The starting design is an antibody Fv against an unannotated protein from Actinomycetes. Its heavy chain (HC) lies across two stretches of helix and adjoining loop, while its light chain (LC) meets the charged end of the second helix. All structures and binding outcomes described here are computed predictions, and none comes from an experiment.

Target sequence: MTSSDSEAGMSVTRNGTPIVLDTSALLAWLLGETGADVVREAIGPRAVVSAANWAELARKVSDKGIDWPQLRNALVALGLNVEPVTAADAETSATIGERGDGLSLGDRLCIAVGRRLNCNVLTADTAWTQLPGVVLIRRGAGRP

Starting design: VH: QITLKESGPTLVKPTQTLTLTCTFSGFSLATDHVGSSWIRQPPGKALEWLASINHLGLTLYNPSLKSRLTVTKDTSKNQVVLTMTNMDPVDTATYYCARTSNFYFIYWGQGTLVTVSS VL: DIQMTQSPSSLSTSVGDRVTITCRASQDVDVEVAWYQQKPGKAPKLLIYDASNLQSGVASRFSGSGSGTDFTFTISSLQPEDVATYFCQQYENSPPTFGQGTKLEIK

This is the structural model for those sequences.
């Protein structure tokens, strides 16, 4: 239960400032890629994943042979929050980035959710470079 | 320097269980976010992935061999262990352990040839 | 399982020549393809990941390209130490699978 004196939205349902994780960040943690330790520190009750990224994650891990119900239950037990994508998020996504910048619809929706929640977005994808509120979990595209 | 070394028997009789150990140096299975895999290569043939275990202990197995395989890790010894039951002469191969990221294999052990023969 | 078909199965060429090896996946694997070098009696060595990214410590004469189902591996100027077998591998779908290899020799 959050206090009625808390700032709008941020303290009502979550402990601390939320942080949005895109699919590439979650995969980096799951698959042990460079930057996994940064994501590990973010995993927990303040972590948020948009429903669009949740769908992408479920598909990706199933393709790799990972049992999705097992992983889903583990992530929920760690406190991860799945955030719905709203019509407002969809409209905001149209304003994100520039044409031809390599960002997918799912990427733009992820960033839109981060803007609505007034929080940073973690990603491994360098195509998101220089967008406001985006934090890379590792330098460059290469892995050490 | 990161190194991986496979150890275990080089000769196994049909129906026996093979146990191979991979010992890691230059990083820690307990504290580093690294996965490991077992891959085999029959003489003159393509590589075949067998199993993986990630830093969280999540295991995955090649579906064609899943009933015969078990992979575990012992972080206190910095080791990963592969067990493969009911060995057959067609399982004769060089067995490699490898450090895994996103199911491609960055560092490989030297490999150990396991011959399955009466 | 996704099949990875390499072409050619063997290749003999001269030092300094450009070498091209192709790999075709039986279904779309996006860019999740790696290339390995394997010398006789040795373990494979990762050269390329995600179709085109050069692994750290690998010589710049090695490169890769492609997406979807068609992938190309190139050695821009063949050196004597490049005599080996080269394998592609997909990791988009389980199980990860390897091509049958291309044996590269010097004339």
């Amino acid at each position: 239960m959050t206090s009625s004196d808390s700032e709008a939205g941020m303290s009502v349902t979550r402990n601390g400032t939320p942080i949005v994780l895109d699919t590439s960040a979650l995969l980096a943690w799951l698959l042990g890629e460079t930057g996994a330790d940064v994501v590990r520190e973010a995993i927990g009750p303040r972590a948020v994943v948009s429903a669009a990224n949740w769908a992408e994650l479920a598909r990706k891990v199933s393709d790799k042979g990972i049992d999705w119900p097992q992983l889903r239950n583990a992530l929920v037990a760690l406190g991860l929050n799945v955030e719905p994508v709203t019509a407002a998020d969809a409209e905001t996504s149209a304003t994100i980035g520039e044409r031809g910048d390599g960002l997918s619809l799912g990427d733009r929706l992820c960033i839109a959710v981060g803007r609505r929640l007034n929080c940073n977005v973690l990603t491994a994808d360098t195509a998101w470079t220089q967008l406001p509120g985006v934090v890379l979990i590792r330098r460059g595209a290469g892995r050490p | 320097q990161i190194t991986l070394k496979e150890s275990g028997p080089t000769l196994v009789k049909p129906t026996q269980t093979l146990t191979l150990t991979c010992t890691f140096s230059g990083f820690s299975l307990a504290t580093d976010h690294v996965g490991s895999s077992w891959i085999r290569q029959p003489p003159g043939k393509a590589l075949e992935w067998l199993a993986s275990i990630n830093h969280l202990g999540l295991t995955l197995y090649n579906p064609s061999l899943k009933s015969r395989l078990t992979v575990t890790k012992d972080t206190s010894k910095n080791q990963v262990v592969l067990t493969m039951t009911n060995m057959d002469p067609v399982d004769t191969a060089t067995y490699y352990c490898a450090r895994t990221s996103n199911f491609y294999f960055i560092y490989w052990g030297q490999g150990t040839l396991v011959t399955v023969s009466s | 399982d996704i099949q990875m078909t390499q072409s050619p199965s063997s290749l003999s060429t001269s030092v300094g020549d450009r070498v091209t090896i192709t790999c075709r996946a039986s279904q779309d694997v996006d860019v999740e393809v790696a290339w390995y070098q394997q010398k006789p009696g040795k373990a494979p060595k990762l050269l390329i990941y995600d179709a085109s990214n050069l692994q750290s410590g690998v010589a710049s004469r090695f490169s890769g390209s492609g997406s979807g189902t068609d992938f190309t591996f190139t050695i821009s100027s063949l050196q004597p130490e490049d005599v080996a077998t080269y394998f592609c591998q997909q990791y988009e779908n389980s199980p990860p699978t390897f091509g049958q290899g291309t044996k590269l020799e010097i004339k």

Residues are numbered sequentially along each chain, and those without an HC or LC label belong to the target. HC His33 rests against Ala36, Asp37 and Arg40, and the second HC binding loop covers Trp29, Leu30, Gly65 and Ile66. Both chains converge on Lys64, through HC Asn102, HC Phe103, LC Glu32, LC Tyr91 and LC Ser94. Each variant is built on the best design so far and compared with it.

With tyrosine in place of LC Glu32, the design is predicted to bind far worse. The glutamate forms salt bridges with Lys60 and Lys64, which a neutral ring cannot do. Losing that charge pairing is the likely cause, although the variant cannot be placed reliably enough to show what the tyrosine touches.

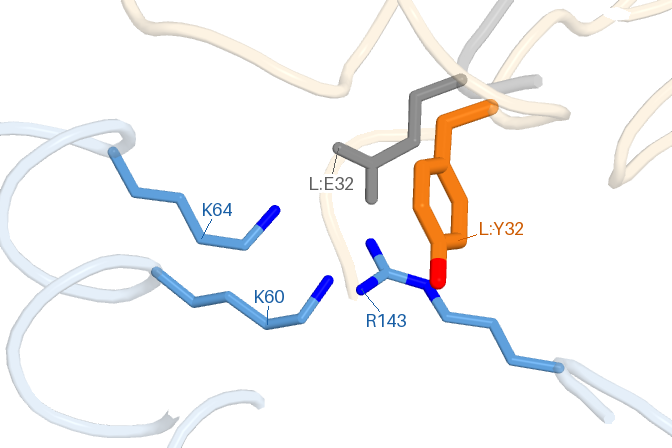
Tyrosine (orange) in place of LC Glu32 (gray), with target residues Lys60, Lys64 and Arg143 in blue. The close-ups each come from a single predicted structure, whose polar contacts are dashed; the discussion ignores those that don't recur across predictions.

Tyrosine in place of LC Asn93 is predicted to bind better and is carried forward. The asparagine only grazes Asp63, whereas the tyrosine lies against it. The larger ring probably adds contact surface beside the backbone hydrogen bond between LC Ser94 and Asp63.

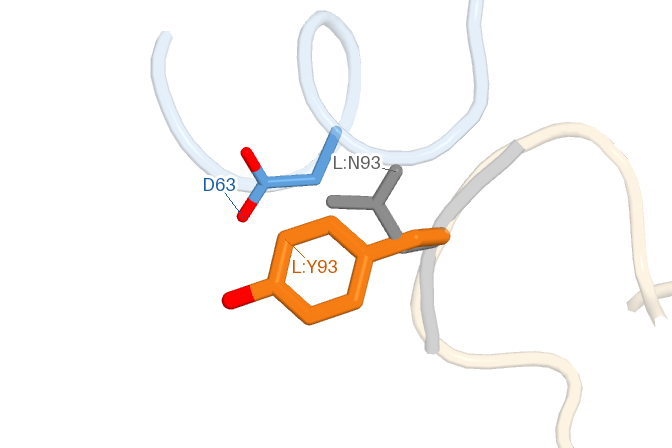
Tyrosine in place of LC Asn93, with Asp63.

A variant with tryptophan in place of HC Asn102 and methionine in place of HC Ile106 is predicted to bind far worse. The tryptophan still touches Leu31 and reaches Ile66, but the asparagine's hydrogen bond to Lys64 is gone. The methionine gives up the isoleucine's contact with Pro144 and finds no stable partner. Nonpolar bulk may be a poor exchange for a polar bond to the lysine, though the two effects cannot be separated.

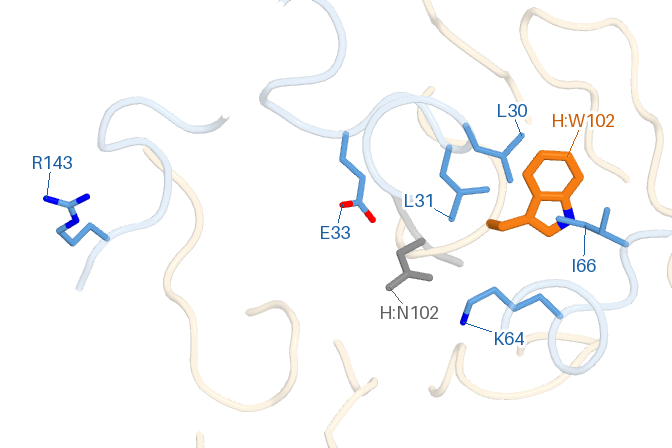
Tryptophan in place of HC Asn102, with surrounding residues including Leu31, Lys64 and Ile66.

Histidine in place of HC Leu56, together with tyrosine in place of HC Ser101, also makes predicted binding much worse. The leucine touches Trp29 and Leu30, while the histidine keeps only Trp29, adding a hydrogen bond to it. The tyrosine presses against Glu33, where the serine only skims the surface. Lost nonpolar contact or crowding of the target loop could be responsible.

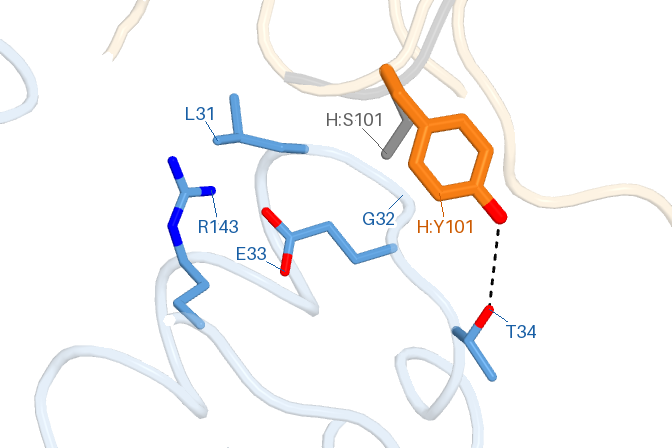
Tyrosine in place of HC Ser101, with Leu31, Gly32, Glu33, Thr34 and Arg143.

Combining threonine in place of HC Phe103 with aspartate in place of LC Glu92 gives a design predicted to bind far worse. The phenylalanine lies against Lys64, whereas the threonine contacts Leu31 and hydrogen bonds to Glu33. The aspartate, shorter than the glutamate beside Asp63, makes only glancing contacts. The whole binder shifts, gaining contact with Trp29 while HC Leu58 leaves Ile66 and HC Asn102 leaves Leu31. The ring may help set the binder's position, but this pair does not isolate it.

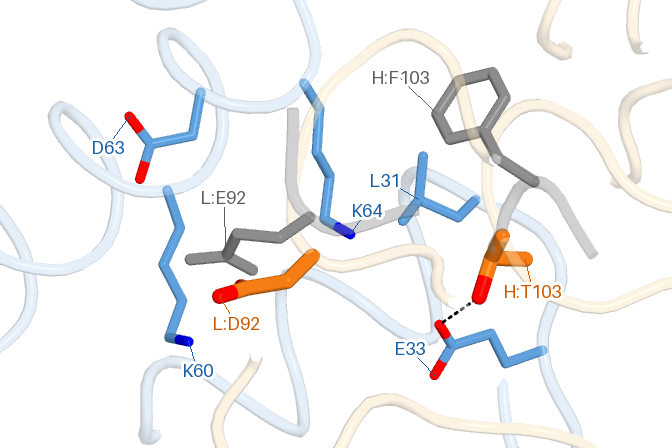
Threonine in place of HC Phe103 and aspartate in place of LC Glu92, with Leu31, Glu33, Lys60, Asp63 and Lys64.

With isoleucine in place of HC His33 and aspartate in place of LC Val31, the design is predicted to bind better, and both replacements are kept. The isoleucine loses the histidine's hydrogen bond to Arg40 but fits against Ala36, Asp37 and Arg40, and the backbone of HC Thr31 now bonds to the arginine. Neither residue at LC position 31 holds a lasting contact. The fit of a branched side chain on the helix is a plausible explanation, though the added negative charge may also contribute.

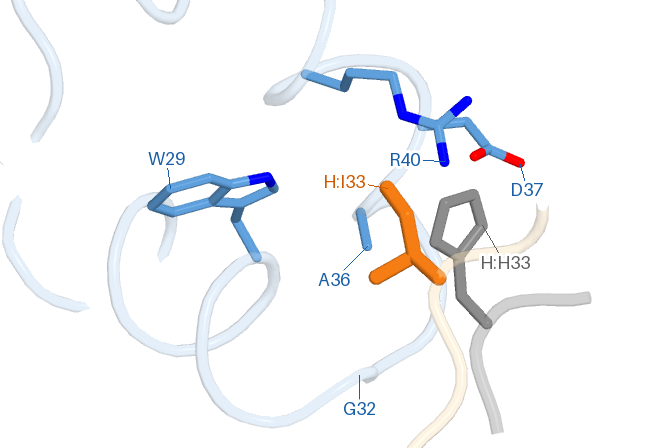
Isoleucine in place of HC His33, with Trp29, Gly32, Ala36, Asp37 and Arg40.

Threonine in place of LC Asn53 leaves predicted binding about the same and is not kept. The asparagine brushes Ala141 and Gly142 near the end of the target chain, and the threonine brushes only Ala141, so little contact is at stake.

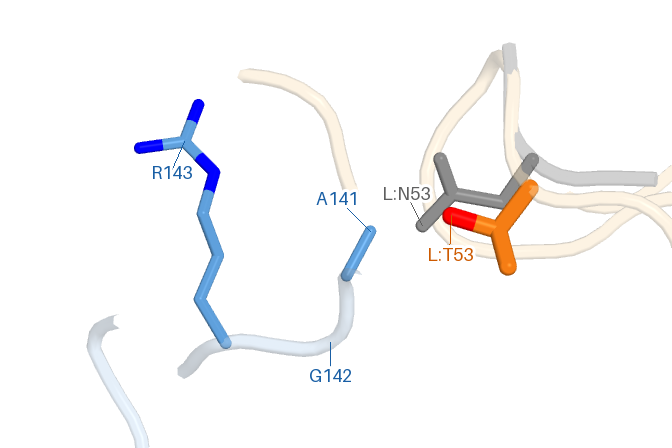
Threonine in place of LC Asn53, with Ala141, Gly142 and Arg143.

Methionine in place of HC Thr100 is predicted to bind about equally well, so threonine stays. Despite its length, the methionine makes the same marginal contact with Leu31 and Gly32.

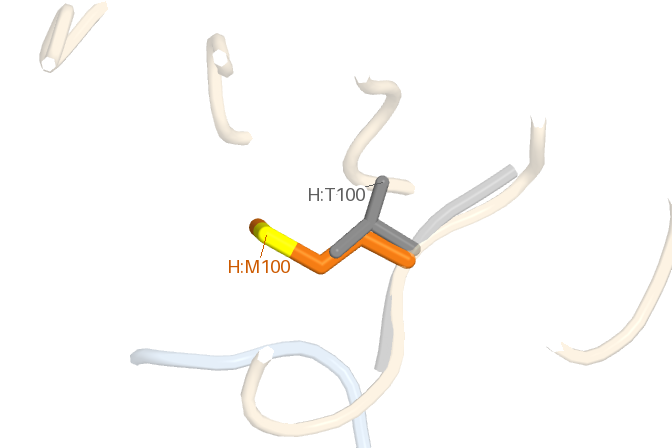
Methionine in place of HC Thr100.

Arginine in place of LC Glu92 makes no appreciable difference to predicted binding and is set aside. The glutamate sits near the similarly charged Asp63, while the arginine lies against that residue and forms a salt bridge. The contacts look more favorable and do not explain the unchanged outcome.

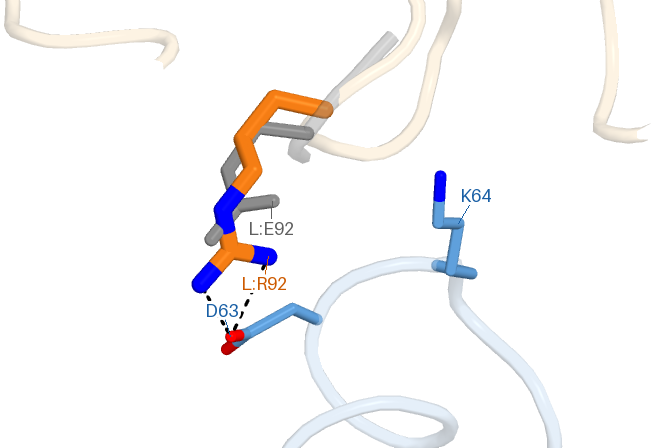
Arginine in place of LC Glu92, with Asp63 and Lys64.

With leucine in place of HC Thr100, predicted binding is again level, and the best design so far stands. The leucine settles against Leu31, which the threonine hardly reaches, and hydrogen bonds appear from HC Arg99 to the Gly32 backbone and from HC Tyr104 to Glu33. Why these additions bring no gain is unclear.

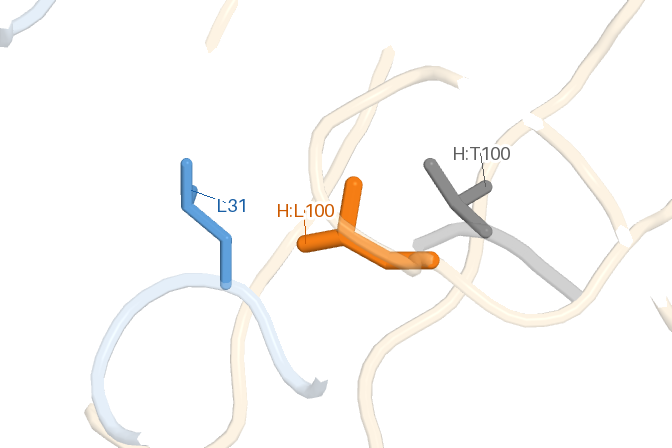
Leucine in place of HC Thr100, with Leu31.

Histidine in place of LC Asn53 is predicted to bind much as before and is not adopted. The faint contacts with Ala141 and Gly142 disappear, which suggests that they contribute little.

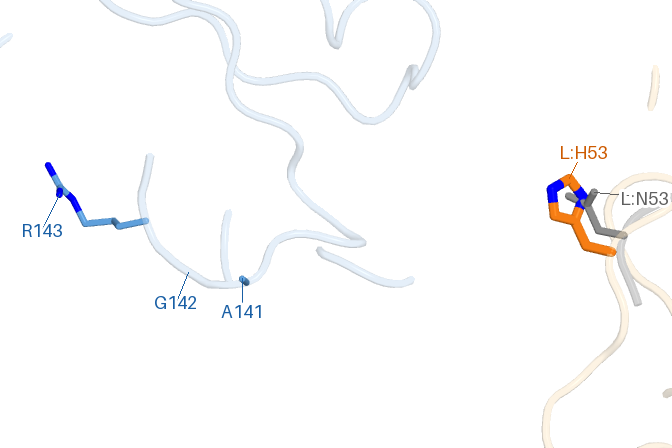
Histidine in place of LC Asn53, with Ala141, Gly142 and Arg143.

Tryptophan in place of HC Ile33 is predicted to bind worse. It keeps Arg40 and reaches Trp29, but loses the isoleucine's contacts with Ala36 and Asp37. The broad, rigid ring probably fits this helix face less closely than a compact side chain does.

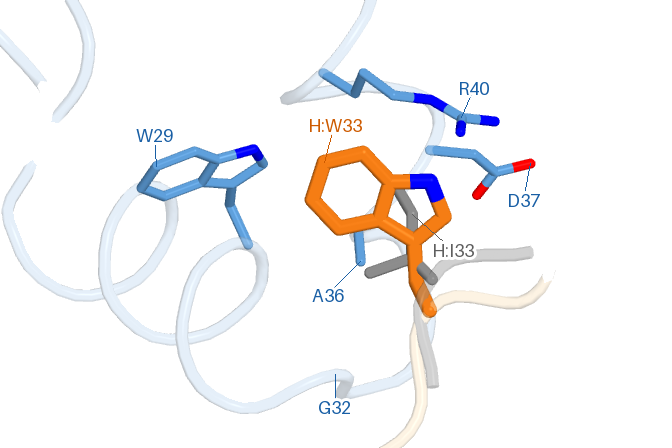
Tryptophan in place of HC Ile33, with Trp29, Gly32, Ala36, Asp37 and Arg40.

A variant carrying valine in place of HC His55 and glutamine in place of LC Glu92 is predicted to bind worse. The histidine hydrogen bonds to the Trp29 backbone and touches Leu30. The valine only rests on Trp29, and neighboring HC Asn54 also loses its bond to the Leu30 backbone. The glutamine removes the like charge near Asp63 but makes little contact. Since reversing that charge has little effect, the lost backbone bonds are the likelier cause, although the valine is not tested alone.

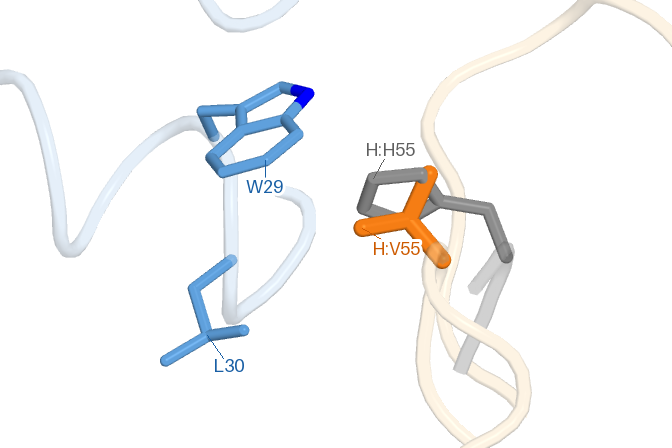
Valine in place of HC His55, with Trp29 and Leu30.

Glutamine in place of HC Thr31 leaves predicted binding essentially unchanged, and threonine is retained. Both residues bond to Arg40 through their backbone, which probably makes the side chain unimportant.

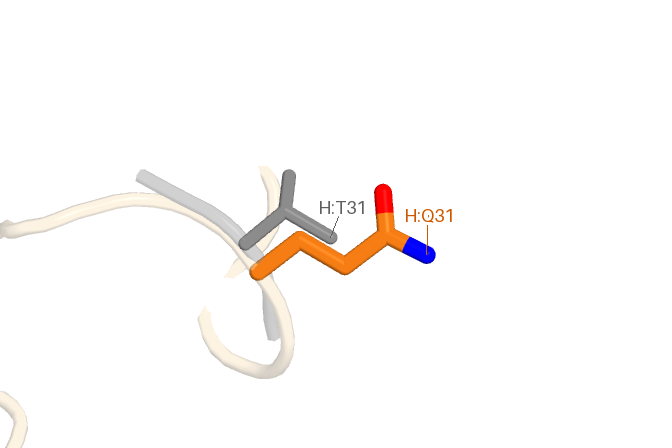
Glutamine in place of HC Thr31.

With isoleucine in place of LC Val29, the design is predicted to bind about as well, and valine remains. Neither side chain is in consistent contact with the target.

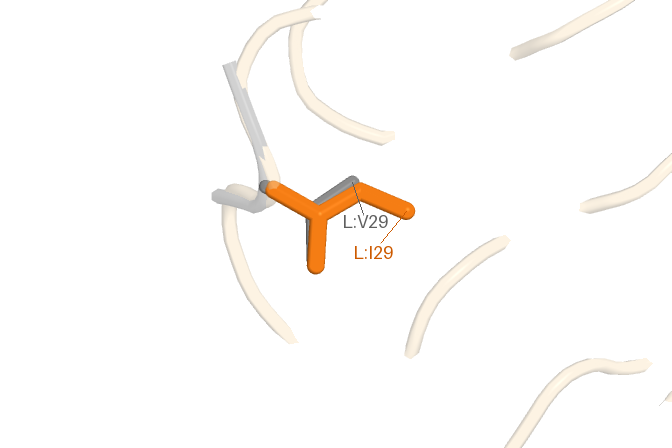
Isoleucine in place of LC Val29.

Valine in place of HC Leu60 is predicted to bind better and is kept. Both residues sit against Gly65 and Ile66, so the local contacts alone do not explain the gain. HC His55 now also lies against Trp29, and the shorter side chain may let the loop settle more closely.

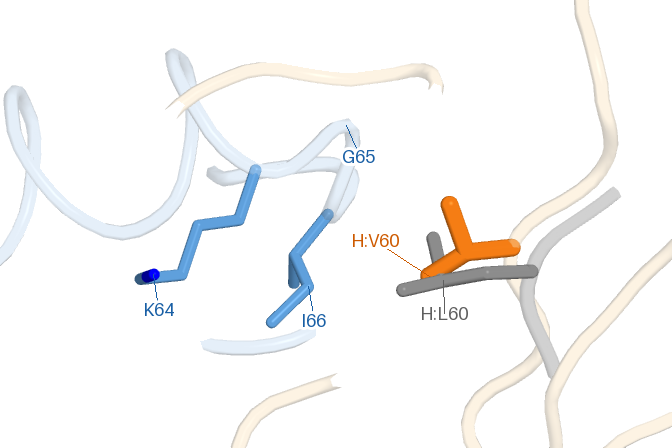
Valine in place of HC Leu60, with Lys64, Gly65 and Ile66.

The best design overall carries HC Ile33, HC Val60, LC Asp31 and LC Tyr93. It is predicted to bind far better than the starting design, and its interface is modelled with confidence.

Final design: VH: QITLKESGPTLVKPTQTLTLTCTFSGFSLATDIVGSSWIRQPPGKALEWLASINHLGLTVYNPSLKSRLTVTKDTSKNQVVLTMTNMDPVDTATYYCARTSNFYFIYWGQGTLVTVSS VL: DIQMTQSPSSLSTSVGDRVTITCRASQDVDDEVAWYQQKPGKAPKLLIYDASNLQSGVASRFSGSGSGTDFTFTISSLQPEDVATYFCQQYEYSPPTFGQGTKLEIK

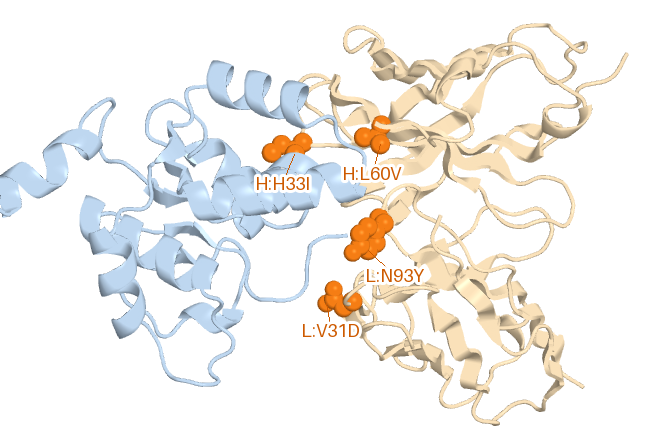
The final complex, with the target in pale blue, the binder in pale orange and the side chains that differ from the start as orange spheres.

The predictions favor a binder that surrounds Lys64 with an acidic side chain at LC 32, a small hydrogen bonding residue at HC 102 and an aromatic ring at HC 103, though the evidence for the latter two comes from paired replacements. The backbones of LC Tyr91 and LC Ser94 hold Lys64 and Asp63, respectively, and tyrosine is preferred over asparagine at LC 93. Compact, branched nonpolar side chains suit HC 33, on the helix from Ala36 to Arg40, and HC 60, against Gly65 and Ile66. Around Trp29 and Leu30, the favored design keeps polar HC Asn54 and HC His55 beside nonpolar HC Leu56.

The predictions disfavor tyrosine at LC 32 and tryptophan at HC 33 and, less certainly, large rings at HC 101 and HC 102. The single replacements tried at HC 31, HC 100, LC 29, LC 53 and LC 92 offer no predicted gain, even where they add a salt bridge or hydrogen bonds.